Changing a minibinder against phytoene synthase

The target was phytoene synthase from Streptomyces luteoverticillatus.

Target sequence: MRCCAYLHTAQTCGLSPQWALDQLEGMHIDIGFTGFTTEADYQAYVDAVTWPGAMITSGLIPHQVPDHDFAQTCRVLSDGIQRTDNLFDMADDLREGRMTLPTADLDRHGVTRRELALGVDTPGLRALLTAHVRTAREALERASRMFDEVPPEFAPSVRCLIGLYHHRLNQVVDRGVTIARTPVRDDPLTCLRLLASARTPVFA

Starting binder sequence: MLTRDERRRIQARELREALREDARSPDGDPEERVINRFASLAGIYGASGIRPGAIYARSLLEDIEDALARS

The two are predicted to dock like this:
Amino acid sequence: MRCCAYLHTAQTCGLSPQWALDQLEGMHIDIGFTGFTTEADYQAYVDAVTWPGAMITSGLIPHQVPDHDFAQTCRVLSDGIQRTDNLFDMADDLREGRMTLPTADLDRHGVTRRELALGVDTPGLRALLTAHVRTAREALERASRMFDEVPPEFAPSVRCLIGLYHHRLNQVVDRGVTIARTPVRDDPLTCLRLLASARTPVFA
Amino acid sequence: MLTRDERRRIQARELREALREDARSPDGDPEERVINRFASLAGIYGASGIRPGAIYARSLLEDIEDALARS
């Protein structure tokens, strides 16, 4: 196992500097970024900014499926992560001039940017946030297919990552319409439990 | 308290440096290059205060090191 898994991991790390170059370009795209108008704009952002980041980390795992299938699984994970962080980080992002929900979605729900920023408790704002939470949760759930694509010794780390993002989404839900007013926080105890589960040795 | 733009500038600088260092040692031990690549990524994500990414990168680094040590 070590020889085959090691050779695959080494080849992956040495064979595609392009993902790292793509991530570098994505970091430059993100500097000065002000937000999304449409869902298509959001998807383009994931492709350029978030997906390369997932590939230079998760893509290094010696996966047990063809490379292109694993890259697509990493794309699904990127979507769940980014949708979660668009909600979780909203207060800080809005303060920095970043509108992380597509403005077309605000318009569809009859929500103004001011109502969002102030956390005005309206049926429109509740529906907007509920829809975005549901979409993020569904993407994180689909990303769980990664457990079948990695060797058992790496599954705990993947479970930790996905668990951390489910936790962030739970914190968003608990805060509700106020997530744009004040920063959402991680629960330190939950994060420690998730880290501890990632430390469970597969070989010991 | 870093802004998002400041975090991205730090991440880009660290990633560019990691790429430059990897290019300087193309003939190095493959195991060492993998470990150094993961350590750099853990640093890049940790330096910006992105806690889930930093936790994940460190957890992966330990899994890789453990797998290599047990072979």

The structures and outcomes that follow are a model's predictions, plausible but never checked by experiment.

Step 1. We begin with R8N, in the binder's first helix, where Arg8 lay against the target's Met27, Asp30 and Ile31 and formed a salt bridge with Asp30. Introducing it brought a large decline in predicted binding. The model could no longer place the binder reliably, probably because short, neutral asparagine lacked arginine's reach and charge. The starting design remained the incumbent.

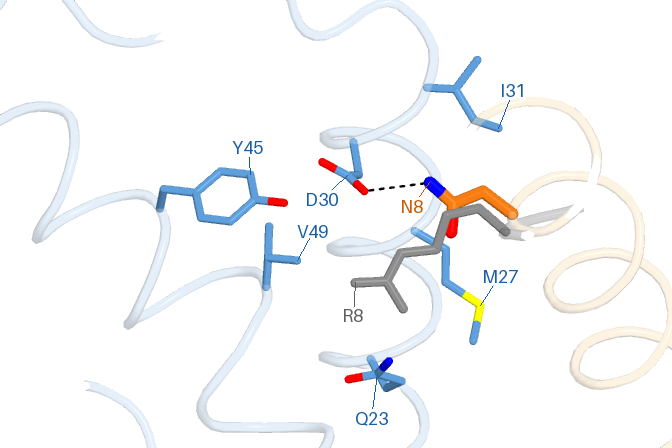
R8N, with the old side chain in gray, the new one in orange, and target residues including Met27, Asp30 and Ile31 in blue. The close-ups each come from a single predicted structure, whose polar contacts are dashed; a bond that most other predictions lack is treated as absent in the text.

Step 2. I64A shortened a third-helix residue that rested on the target's Phe154. Carrying it, the binder was predicted to bind better than the incumbent. Alanine only grazed Phe154, but the binder's Ser59 gained a backbone hydrogen bond with the target's Ser157, so removing bulk may have let the helix settle. The change was kept.

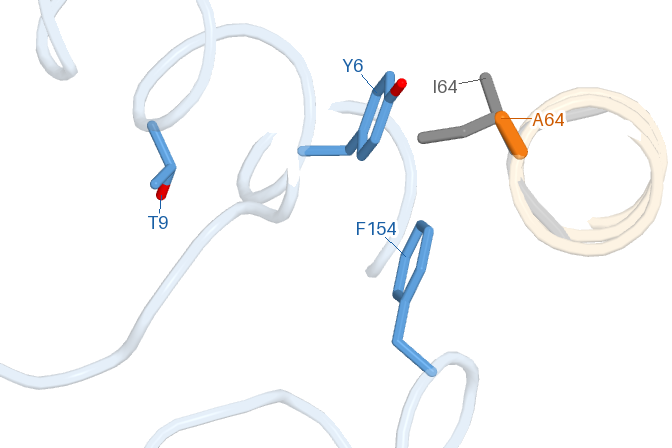
I64A beside the target's Tyr6, Thr9 and Phe154.

Step 3. Back in the first helix, Q11D replaced a glutamine lying against the target's Met27. This was expected to weaken the complex greatly, and it was dropped. Aspartate still touched Met27, so the contacts did not explain the loss, though a charge beside a greasy methionine may have been costly.

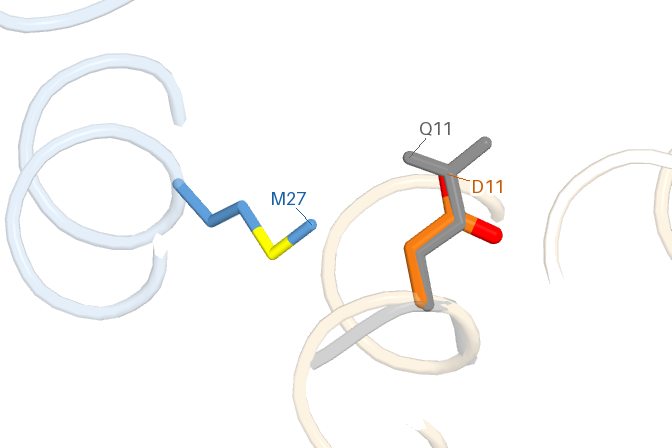
Q11D beside the target's Met27.

Step 4. With A64E we return to the alanine that brushed the target's Phe154. What came of it was a steep fall in modelled binding. Glutamate made equally faint contact, and presumably added bulk and charge with nothing in return. Ala64 stayed.

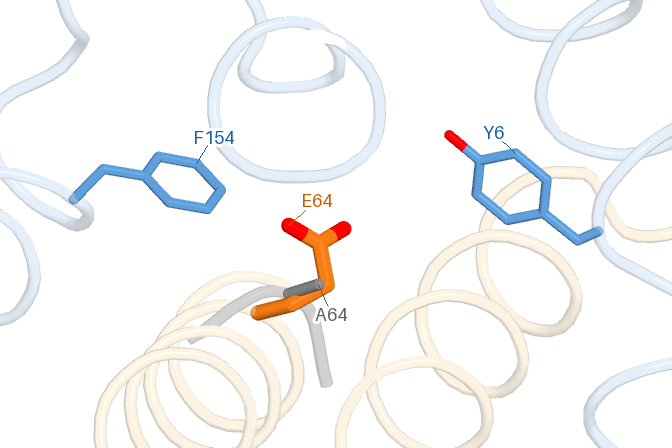
A64E with the target's Tyr6 and Phe154.

Step 5. L60S altered a third-helix leucine nestled against the target's Ile61, Phe154 and Ser157. This binder was predicted to bind far worse than the incumbent. Serine held no lasting contact and the pose shifted: the binder's Arg37 and Tyr45 found new partners, while its Thr3 left the target's Glu96 and its Pro52 left Tyr165 and Arg168. Leucine had likely served as a hydrophobic anchor, and it was retained.

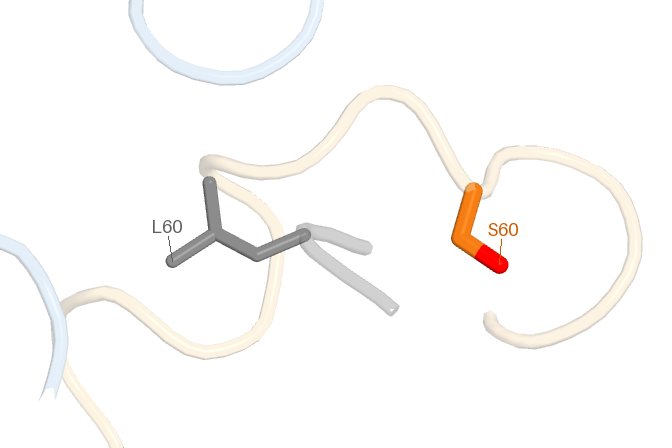
L60S, with the old binder laid onto the new pose and no target residue near enough to draw.

Step 6. Y56W enlarged a third-helix tyrosine that pressed on the target's Thr57, Ser157 and Leu161 and hydrogen-bonded to Ser58. The complex was expected to be much weaker. Tryptophan kept Thr57 and Leu161 but lost Ser157 and the hydrogen bond, suggesting that the bigger ring suited the site poorly. It was discarded.

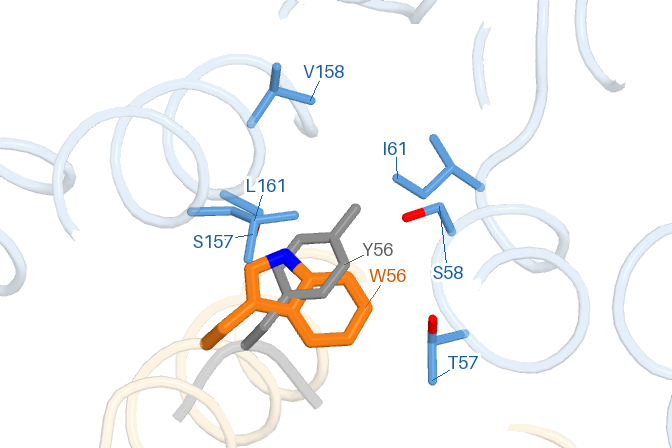
Y56W among the target's Thr57, Ser58, Ser157 and Leu161.

Step 7. Y56N put a small amide in place of that same tyrosine, with its packing and its bond to the target's Ser58. Introducing it produced a large drop in computed binding, and no dependable pose emerged. Asparagine can form hydrogen bonds, but it was probably too short to fill the ring's place. Tyr56 stayed.

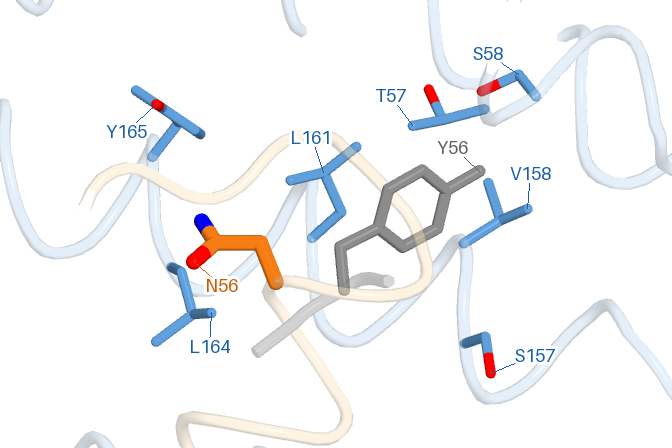
Y56N laid onto the earlier design's pose, near the target's Thr57, Ser58 and Leu161.

Step 8. Y56F removed only the hydroxyl with which Tyr56 reached the target's Ser58. With it, the binder was predicted to bind worse than the incumbent, though the loss was milder than with tryptophan or asparagine. Phenylalanine still met Ser157 and Leu161, but gave up Thr57 and the hydrogen bond. Ring size and hydroxyl both seemed to matter, and tyrosine was kept.

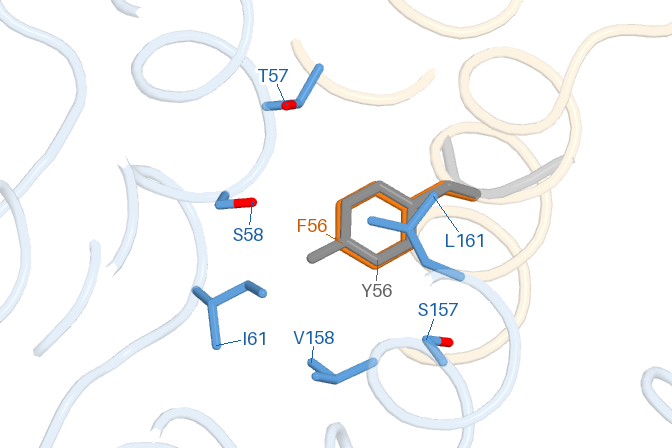
Y56F with the target's Thr57, Ser58, Ser157 and Leu161.

Step 9. R8Y set an aromatic ring where the binder's Arg8 paired with the target's Asp30 and touched Met27 and Ile31. The expected effect was a much weaker complex, and the binder's placement became uncertain. Neither a small nor a large neutral residue had stood in for arginine, which pointed to the salt bridge. The change was dropped.

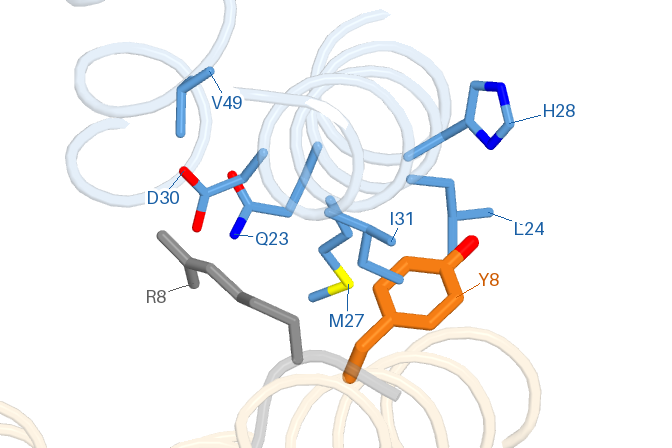
R8Y near the target's Met27, Asp30 and Ile31.

Step 10. L15Y replaced a first-helix leucine tucked against the target's Gln23, Leu24 and Met27. The result was a sharp decline in predicted binding, with no trustworthy pose. Tyrosine's longer, rigid, polar-tipped side chain may have crowded a patch that suited leucine. The incumbent stood.

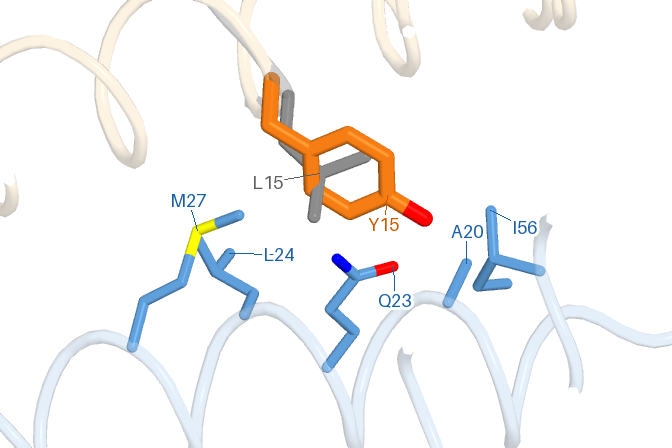
L15Y among the target's Ala20, Gln23, Leu24, Met27 and Ile56.

Step 11. D29P fell in the loop just before the binder's second helix, where Asp29 had no regular partner on the target. Carrying it, the binder was modelled as binding better than the incumbent. Proline also stayed clear of the target, but the binder's Leu15 picked up the target's Ala20, Arg33 reached the target's own Leu15, and Tyr45 hydrogen-bonded to Thr57, while Leu60 lost Phe154. Proline restricts the backbone, so it may have steadied the loop and helped position the neighbouring helices. The new incumbent was I64A+D29P.

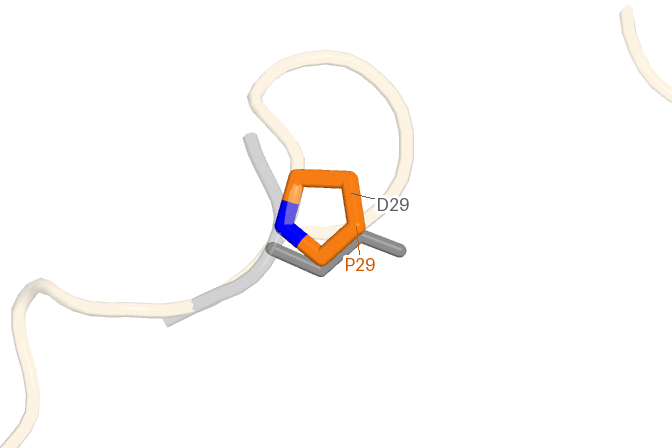
D29P, with no target residue close enough to be shown.

Step 12. In the third helix, E62L replaced a glutamate that formed a salt bridge with the target's Arg199. It was expected to leave the complex about as strong as before. Leucine lay against Arg199, and that packing perhaps made up for the lost charge pair. The change was not adopted.

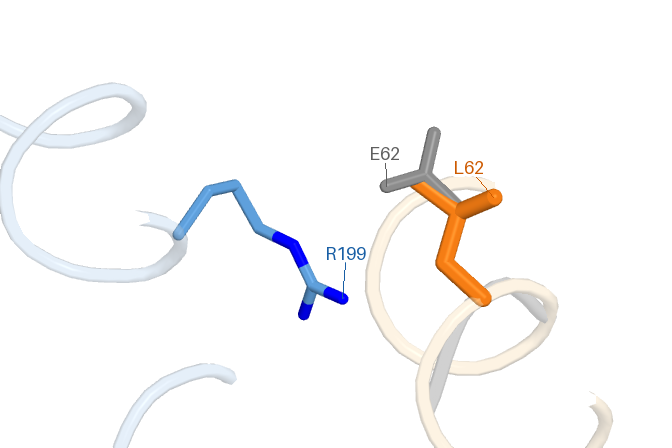
E62L beside the target's Arg199.

Step 13. Y56W was now tried on the incumbent with Pro29, where Tyr56 still touched the target's Thr57, Ser157 and Leu161 and bonded to Ser58. Once again, a large decline in binding was predicted. Tryptophan leaned on Ser58, Leu77 and Leu161 without the hydrogen bond. The binder's Leu60 and Asp63 gained hydrogen bonds with Ser157, but its Arg37 lost the target's Leu15 and its Ile55 lost Leu164. The new contacts apparently could not replace tyrosine's fit, so Tyr56 remained.

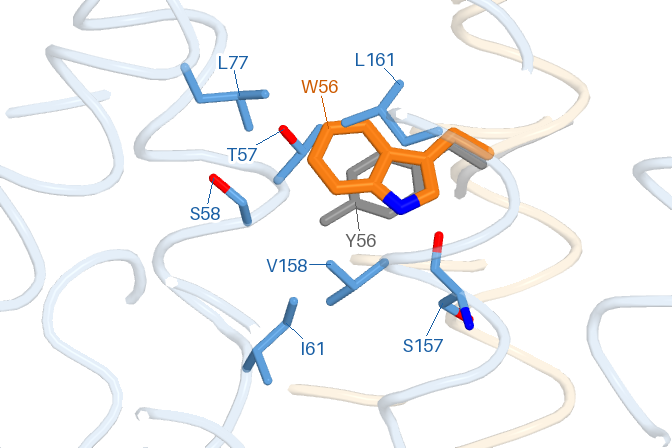
Y56W with the target's Thr57, Ser58, Leu77, Ser157 and Leu161.

Step 14. A67V enlarged an alanine near the end of the third helix that touched the target's Tyr6. This binder was predicted to bind much like the incumbent. Valine met Cys3, Glu153 and Phe154 instead, seemingly an even trade, and it was not carried forward.

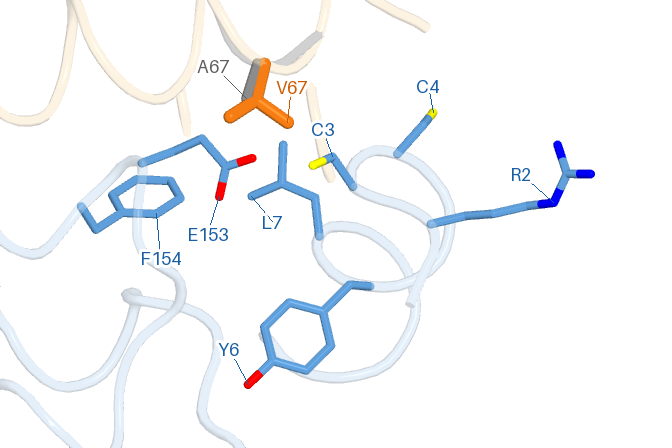
A67V near the target's Cys3, Tyr6, Glu153 and Phe154.

Step 15. A39R placed a long, charged side chain in the second helix, where Ala39 had no consistent contact with the target. It was expected to weaken the complex. Arginine found no partner either, but the binder's Leu15 traded the target's Ala20 and Ile56 for Met27, Tyr45 lost its hydrogen bond to Thr57, and Arg51 came near the target's like-charged Arg168. The effect was probably indirect, and Ala39 stayed.

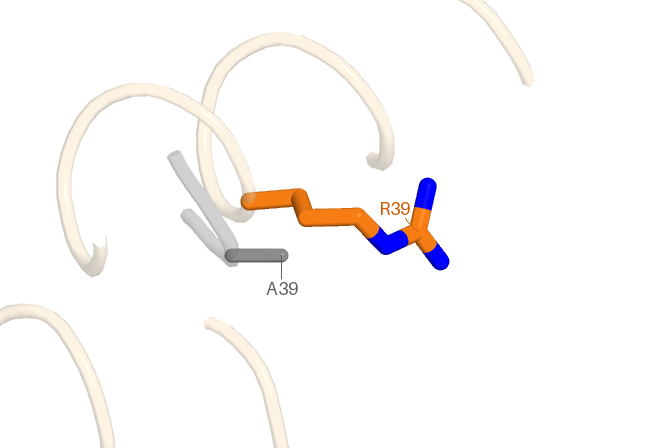
A39R, with no target residue within drawing range.

The best design overall was therefore I64A+D29P, predicted to bind far better than the start, with a confidently modelled interface.

Final binder sequence: MLTRDERRRIQARELREALREDARSPDGPPEERVINRFASLAGIYGASGIRPGAIYARSLLEDAEDALARS

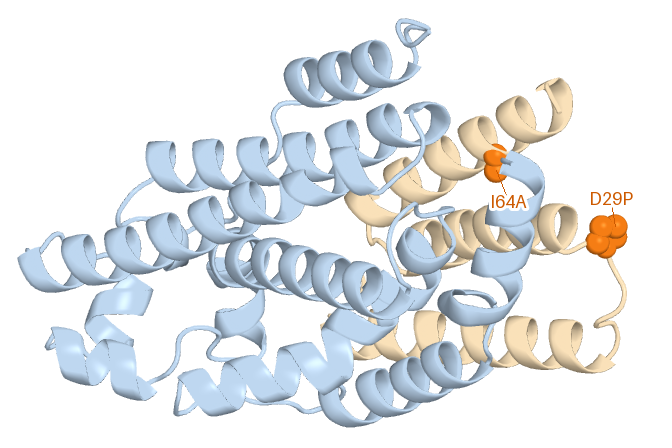
The whole final complex, with the target in pale blue, the binder in pale orange and the changed side chains as orange spheres.

So what did this target want? On the binder's first helix, the predictions favored a long, positive arginine at position 8 for the target's Asp30, neutral glutamine over aspartate at 11 beside Met27, and leucine at 15 against Ala20, Gln23 and Leu24. On the third helix, they favored tyrosine at 56, with its ring on Leu161 and its hydroxyl at Ser58, hydrophobic leucine at 60 against Ile61, and small, uncharged alanine at 64 beside Phe154. In the loop, they favored proline at 29, although it made no steady contact itself.

Other binder residues contributed to the modelled interface but were never varied, among them Arg4 at the target's Asp30 and Asp93, Leu41 on Ile56 and Thr57, and Pro52 on Tyr165 and Arg168. Binder positions 62 and 67 tolerated leucine and valine respectively, without predicted gain.

The predictions argued against removing the charge at 8, adding an acid at 11 or 64, putting a bulky ring at 15, or making 60 small and polar. They also disfavored every replacement tried for Tyr56, and arginine at 39, even though that position lay off the contact surface.